# Fitting a minibinder to an aromatic and acidic surface

The site on this polymer-forming protein from Actinomycetes posed a mixed chemical problem. Aromatic and aliphatic side chains lay among loops rich in carboxylates, so a binder had to cover nonpolar surface while leaving the nearby polar groups with partners or access to water.

Target sequence: MRITAGQADELLTRAWFDGYTSEVEMYEGLVTVDEFDVEARAEEQGDTEMVLFGGGLTVRGTLDLSEEVHSIYAVRGPLRARRLILGDALLVVDGTVEIDEWIFGGETEGVFEVGGRQIESDTGHDAMLADLQAPVIVMFDRGRREFVLRENGEPREIKQLAARVLDDLDPDIRAEFLISARLRELLLAGQPIFR

Starting 90-residue minibinder: MIEISLDEGFLYVIIEVEDENGLIYTYIFIFDVEKGRLVSLKKTHPKINSEEAKRKLRVAKQVVLFKVRKEYPEAKAAVKKYFKEMFKKL

Backbone model:
Amino acid sequence: MRITAGQADELLTRAWFDGYTSEVEMYEGLVTVDEFDVEARAEEQGDTEMVLFGGGLTVRGTLDLSEEVHSIYAVRGPLRARRLILGDALLVVDGTVEIDEWIFGGETEGVFEVGGRQIESDTGHDAMLADLQAPVIVMFDRGRREFVLRENGEPREIKQLAARVLDDLDPDIRAEFLISARLRELLLAGQPIFR
Amino acid sequence: MIEISLDEGFLYVIIEVEDENGLIYTYIFIFDVEKGRLVSLKKTHPKINSEEAKRKLRVAKQVVLFKVRKEYPEAKAAVKKYFKEMFKKL
């Protein structure tokens, strides 16, 4: 159903959509889907400026925020997915995020916020872990231009990546964007990325 | 507030965000669509000191990119390139 941006702000604990978005497509109850791909949705249903999941969102497989589609996705309540791929869409969660396998975010244009905190920025602290749970987190930090790596809540360093991440790279030149594609490929293939 | 218009090969984008104290940050972008680059940026304040204003500006960025992709696709590359650089520091 359609609601105003002001109504969306009232439903969320944040007051920042009114005056910027024109219409919001809202789902009142828990939405459960097998797969959710932002680009595929835009192709099938047309471009949507903002979507609000008012009772939470569960994706049994992959939540893929895709590239080139700059829609806004807001979740009021729990977000669950098996896998999360960050992209160019904005994802704002007013609730908890539980990912069964991994979160991957390369150098994309979207923003991922949980509990009012931008996850892919240099703010990794205990409060972020309280609202966000995933066994593997691989995200590009735009300010530092390096990957932030976590395994089971623990920070990891580039040197702790498995050799298979680095196998096909020039040992004299290691570009973060080449590593990004390799990490995404291995994660999608279900392959270990840490030693 | 967001206003977008295209006139004779130039895309005009106006963004206004208001912080928690009522201070208004205004950005006026002019993009040369053919050359694929920003040719003018005017702002009322050189720096944003409010987290609320920064969040609103990130939302406004998403809406501008959404609208440009849909309504002004010839300008998408210019806007995307500049916003990528601008917003990595916010």
């Amino acid at each position: 159903m359609r609601i105003t941006a002001g109504q969306a702000d009232e439903l969320l604990t944040r007051a920042w959509f009114d005056g910027y978005t024109s219409e919001v497509e809202m789902y009142e109850g828990l939405v459960t889907v097998d797969e959710f791909d932002v680009e595929a949705r835009a192709e099938e249903q047309g471009d949507t400026e903002m979507v609000l999941f008012g009772g939470g969102l569960t994706v049994r497989g992959t939540l893929d925020l895709s590239e080139e589609v700059h829609s806004i996705y807001a979740v009021r309540g729990p977000l669950r997915a098996r896998r999360l791929i960050l992209g160019d869409a904005l994802l704002v969660v007013d609730g908890t995020v539980e990912i069964d396998e991994w979160i991957f975010g390369g150098e994309t244009e979207g923003v991922f916020e949980v509990g009012g905190r931008q996850i892919e920025s240099d703010t990794g602290h205990d409060a972020m872990l309280a609202d966000l749970q995933a066994p593997v987190i691989v995200m590009f930090d735009r300010g530092r231009r390096e990957f932030v790596l976590r395994e089971n809540g623990e920070p990891r360093e580039i040197k702790q990546l498995a050799a298979r991440v680095l196998d096909d790279l020039d040992p004299d030149i290691r570009a973060e964007f080449l590593i990004s594609a390799r990490l995404r490929e291995l994660l999608l293939a279900g392959q270990p990325i840490f030693r | 507030m967001i206003e977008i218009s295209l006139d004779e090969g130039f895309l005009y984008v106006i963004i206004e965000v208001e912080d928690e104290n009522g201070l208004i940050y205004t950005y006026i972008f002019i993009f040369d669509v053919e050359k694929g680059r920003l040719v003018s940026l005017k702002k009322t304040h050189p720096k944003i000191n409010s987290e609320e204003a920064k969040r609103k500006l990130r939302v406004a960025k998403q809406v501008v990119l959404f609208k440009v992709r849909k309504e002004y696709p010839e300008a998408k590359a210019a806007v995307k390139k500049y916003f990528k650089e601008m917003f990595k520091k916010l």

All structures and outcomes here are computed predictions, with no affinity measurements behind them.

In the starting model, binder helix 1 supplied most of the contacts, reaching target W16, F17, Y20, E49 and H70. Binder strands 1 and 2 also met target Y20, while helix 2 approached target E68 and E109. Each mutant carried mutations in the binder and was compared with the parent, the best design at that point.

## 1. V59I and K76Y

The V59I/K76Y mutant ranked higher and became the parent. On helix 1, isoleucine kept valine's contacts with target F17 and Y20. On helix 2, tyrosine replaced a salt bridge to target E68 with hydrogen bonds and packing against both E68 and H70. A ring bearing a hydroxyl plausibly suited this partly polar patch, although either mutation could have supplied the gain.

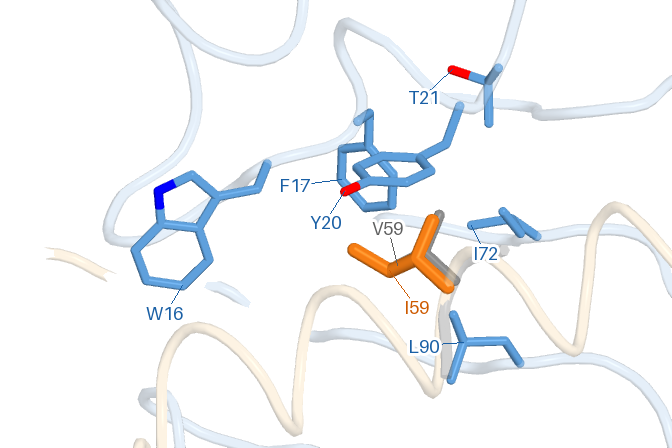
Binder V59I, with the old side chain gray and the new one orange, among target residues in blue, including F17, Y20 and I72. The close-ups each come from a single predicted structure, whose polar contacts are dashed; the text follows the consensus of the predictions, so the two can differ.

## 2. A60E and Q62N

Predicted affinity fell sharply with A60E and Q62N. Glutamate kept alanine's contact with target Y20 and added a hydrogen bond, but binder I2, E16 and V17 all lost their hold on that tyrosine. The shorter N62 retained hydrogen bonds to the target backbone at H70 and D88 while losing S71 and I72. The losses around Y20 suggested that the larger, charged glutamate had disturbed its packing, though A60E was never tested alone.

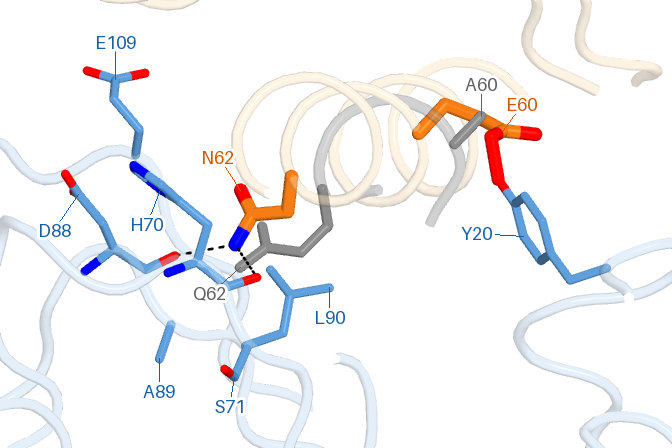
Binder Q62N and A60E near target Y20, H70, S71 and D88.

## 3. E18T and R58N

The mutant carrying E18T and R58N ranked lower. Position 18, on strand 2, only grazed target Y20 in either form. On helix 1, asparagine preserved arginine's contact with target V111 and added a hydrogen bond to Q118. The contacts therefore did not explain the decline, although removing a positive charge near an acidic surface may have contributed.

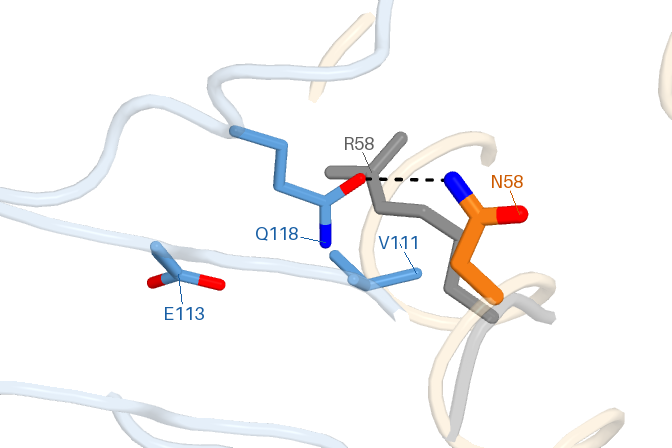
Binder R58N beside target V111, E113 and Q118.

## 4. K56D and K61R

Together, K56D and K61R were computed to be strongly unfavorable, and the mutant could not be placed reliably on the target. In the parent, K56 lay against target W16 and Y20, and K61 hydrogen-bonded to the backbone of target E109. Aspartate lacks lysine's long hydrocarbon stem and reverses its charge, making it a likely poor neighbor for those rings. An effect of the bulkier arginine could not be excluded.

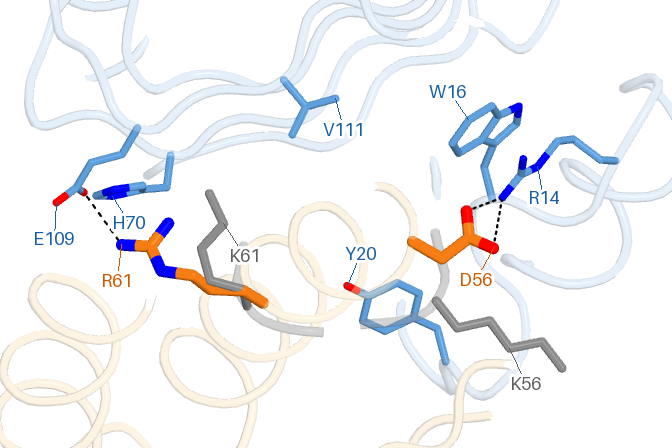
Binder K61R and K56D with target W16, Y20, H70 and E109.

## 5. V63L and F66H

With V63L and F66H, the design was predicted to bind far worse, and no dependable complex emerged. The parent's V63 had touched target Y20 and E49, while its F66 covered target D47, T48, E49 and H70. Leucine's different branching or histidine's smaller, more polar ring may have spoiled the fit of this part of helix 1.

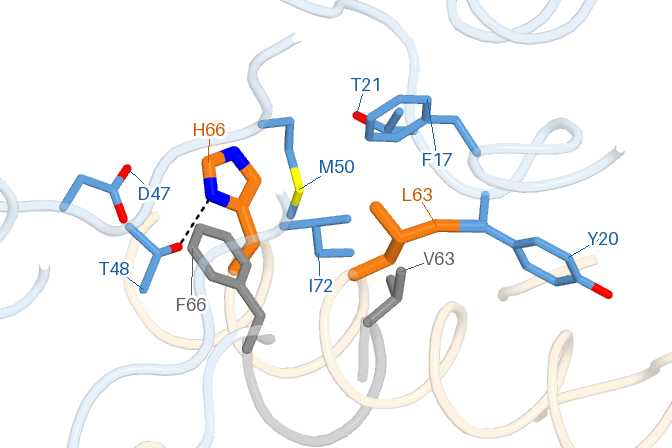
Binder F66H and V63L near target Y20, D47, T48 and I72.

## 6. V17I and R55Q

The V17I/R55Q mutant ranked far worse, leaving its binding geometry uncertain. Binder V17 had rested on target Y20, and binder R55 had contacted target R14 and W16 and formed a salt bridge with E113. An extra methyl group might have crowded Y20, or glutamine's polar amide might have covered W16 less well than arginine's longer side chain.

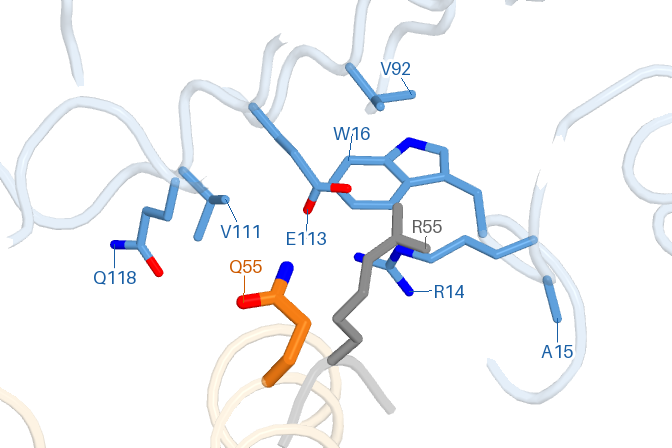
Binder R55Q beside target R14, W16 and E113.

## 7. R55M and K84R

Predicted affinity rose with R55M and K84R, and both were carried forward. Methionine gave up the salt bridge to target E113 and the contacts with R14, but lay against W16 and E113. A positive charge at binder position 55 thus appeared dispensable, perhaps because a flexible nonpolar chain suited the tryptophan. On helix 2, R84 kept lysine's packing against target E109 and added a salt bridge to it. The two contributions were not separated.

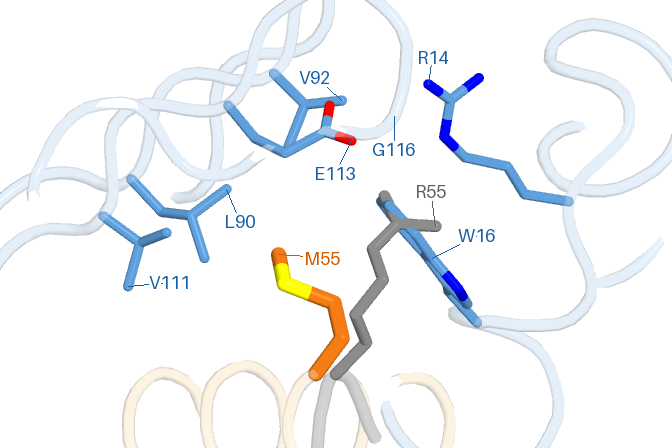
Binder R55M among target R14, W16, V111 and E113.

## 8. L65Y and F66L

Combining L65Y with F66L gave a mutant that ranked far lower and had no trustworthy bound model. In the parent, both positions touched target H70, and F66 also spanned the target loop from D47 to E49. Leucine preserved hydrophobicity but removed the flat aromatic face, while tyrosine added bulk beside H70. Either change of shape could have disrupted the packing.

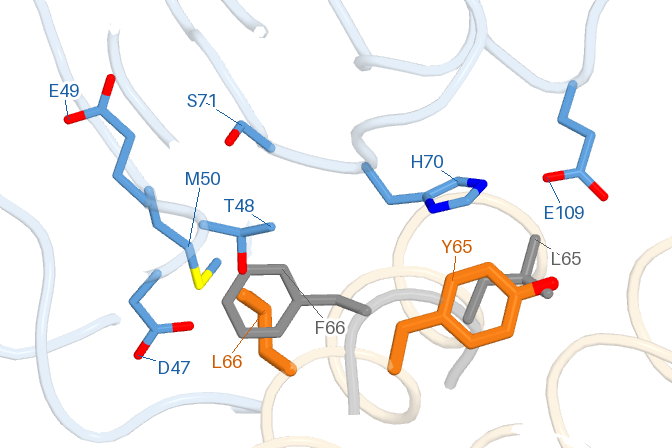
Binder F66L and L65Y near target D47, T48, E49 and H70.

## 9. I59W and F66H

The pair I59W and F66H was computed to be highly unfavorable, with no well-defined placement. Binder I59 had fitted against target W16 and F17, where tryptophan may have been too large. Histidine again replaced the phenyl ring covering the target's D47 loop. The repeated large losses pointed to a preference for phenylalanine at position 66, although a second mutation accompanied each replacement.

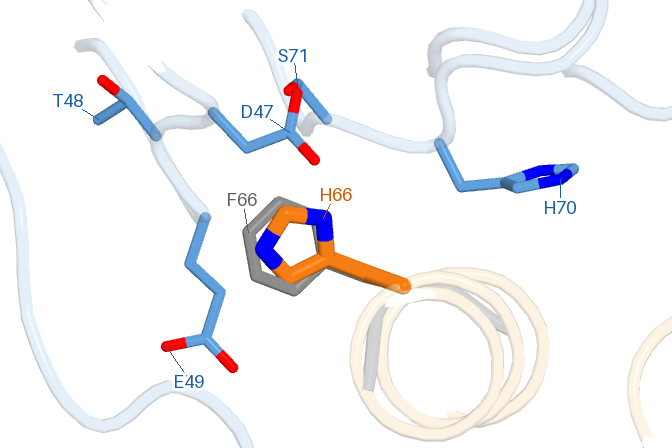
Binder F66H, laid onto the parent's pose, with target D47, T48, E49 and H70.

## 10. K56L and Y76F

The K56L/Y76F mutant was predicted to bind much worse, and its contacts could not be assigned with confidence. Binder K56 had leaned on target Y20, and binder Y76 had hydrogen-bonded to target E68 and H70. Phenylalanine retained the ring but lacked the hydroxyl for such bonds, while leucine removed a positive charge and some reach. Either loss might have outweighed the added hydrophobicity.

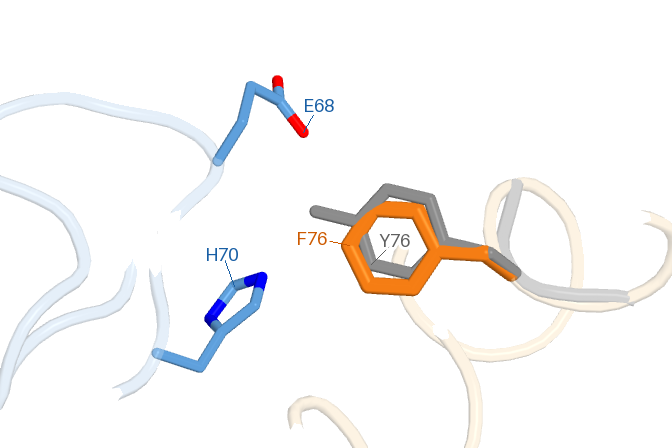
Binder Y76F, superimposed on the parent's pose, beside target E68 and H70.

## 11. E52L and K67R

E52L with K67R was computed to be favorable, and this mutant became the parent. Whereas K67 had only brushed target S22 and E49, arginine formed a salt bridge with E49 and a hydrogen bond to the backbone of Y20. Its broad guanidinium group could serve both partners, a plausible source of the gain. Position 52 went from no persistent contact to a glancing one with target A15 and W16, and removing its negative charge may also have helped.

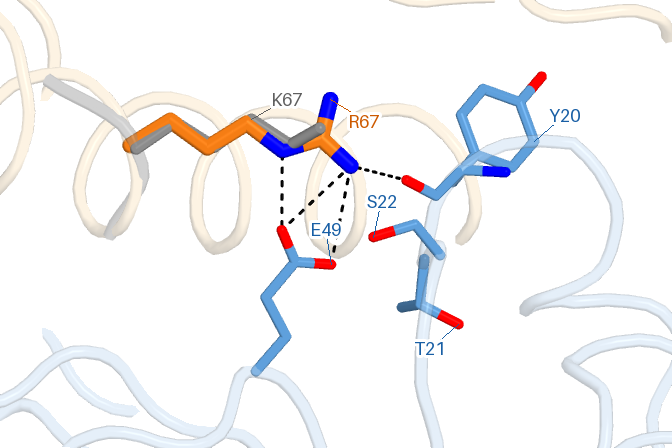
Binder K67R with target Y20, T21, S22 and E49.

## 12. E16Q and Q62N

Predicted affinity was essentially unchanged by E16Q and Q62N, so the parent was retained. Binder position 16 bonded to target Y20 through its backbone, and that bond survived the new side chain. N62 kept hydrogen bonds to the target backbone at H70 and D88 but lost contact with S71, I72 and L90. This apparent tolerance of the shorter amide strengthened the suspicion that A60E had driven the decline in mutant 2.

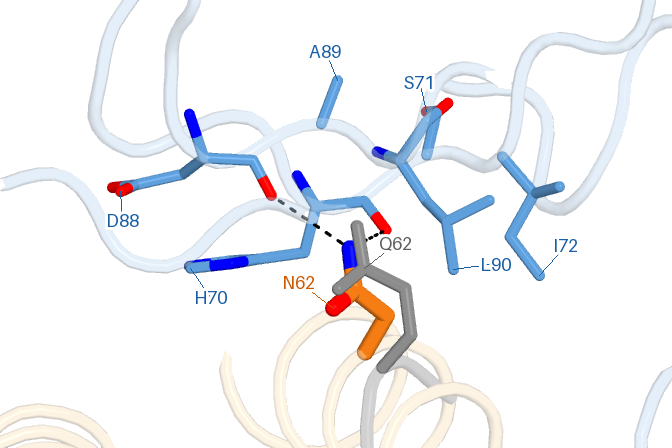
Binder Q62N among target H70, S71, I72, D88 and L90.

## 13. M55Q and F83W

The mutant with M55Q and F83W ranked worse. Glutamine still touched target W16 but lost methionine's contact with Q118, while position 83 remained at the fringe of target E109 with either ring. Binder K61 also lost its hydrogen bond to the E109 backbone. As in mutant 6, a polar amide may have been a poor partner for W16, although the larger W83 could have acted indirectly.

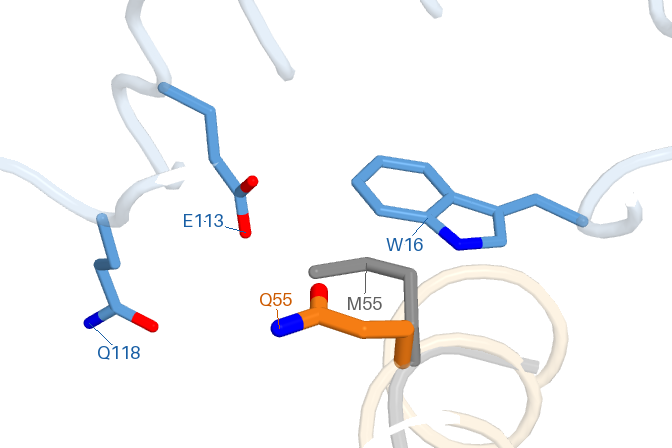
Binder M55Q beside target W16, E113 and Q118.

## 14. R58K and V63I

R58K and V63I left the ranking about level, and neither was kept. In this parent, R58 formed a salt bridge with target E120, whereas lysine found no stable partner. Isoleucine turned valine's marginal contacts with target T21, E49 and I72 into fuller packing. The gain and loss may have canceled, or both may have mattered little.

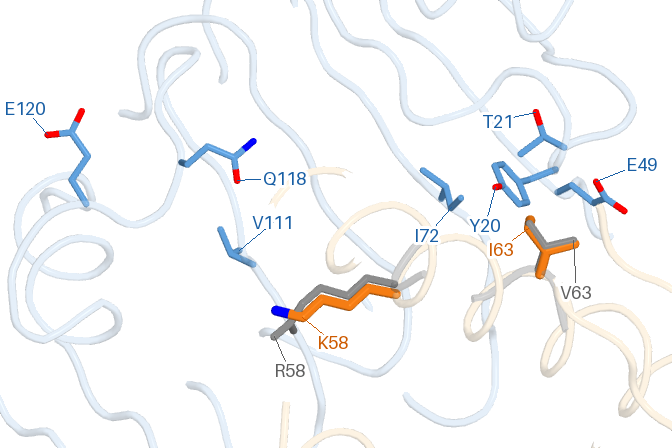
Binder V63I and R58K near target T21, E49, I72 and E120.

## 15. L65S and R84P

With L65S and R84P, predicted affinity fell steeply and no reliable bound arrangement remained. Serine removed most of the side chain that had covered target H70. Proline eliminated the group that had paired with target E109 and hydrogen-bonded to the E107 backbone. Lacking a backbone NH, it may also have distorted helix 2.

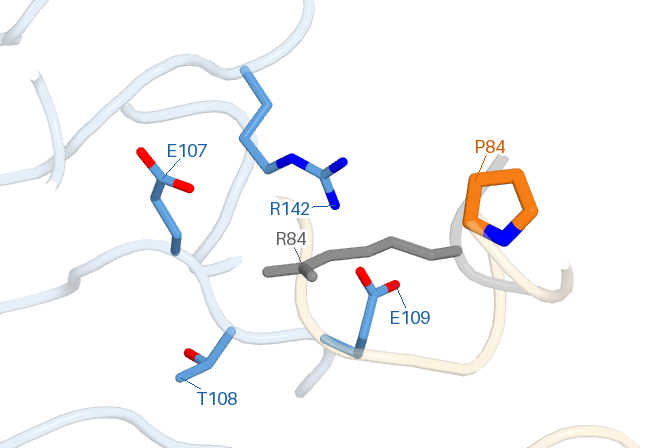
Binder R84P, overlaid on the parent's pose, with target E107, E109 and R142.

## The final design and what the predictions favor

Mutant 11 was the best design overall. It carried E52L, R55M, V59I, K67R, K76Y and K84R, ranked far higher than the start, and had a confidently predicted interface.

Final sequence: MIEISLDEGFLYVIIEVEDENGLIYTYIFIFDVEKGRLVSLKKTHPKINSELAKMKLRIAKQVVLFRVRKEYPEAYAAVKKYFREMFKKL

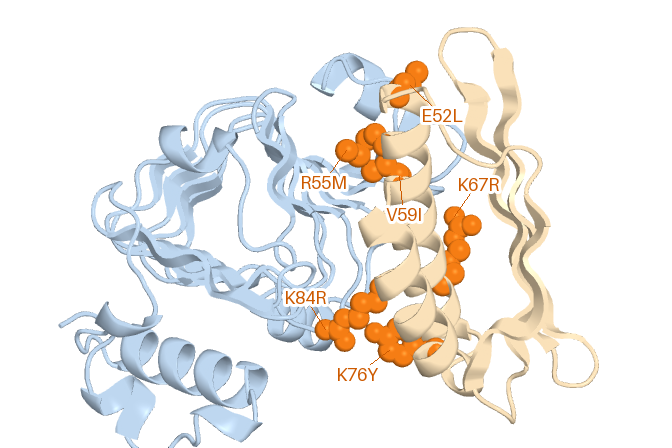
The final complex, with the target pale blue, the binder pale orange and side chains that differ from the start shown as orange spheres.

Because mutations came in pairs, the preferences of single positions remain inferences. Along binder helix 1, the predictions favored moderately sized nonpolar side chains, M55 and I59, at the target's W16/F17 patch, leucine at 65 against target H70, and phenylalanine at 66 across the target's D47 loop. Target Y20 was enclosed by binder I2, V17, the long K56 and the small A60, and was hydrogen-bonded by the backbone of binder E16.

Around this packing, the favored polar groups had specific partners. An amide at binder position 62 bonded to the target backbone, and a tyrosine at 76 engaged target E68 and H70. Binder R58, R67, K80 and R84 met target E120, E49, E68/D88 and E109, respectively.

The predictions argued against acidic residues at binder positions 56 and 60, glutamine at 55, asparagine at 58, a bulky ring at 59 and proline in helix 2. They also favored leaving K56, L65, F66 and Y76 intact, since every mutant that replaced one of them ranked far lower.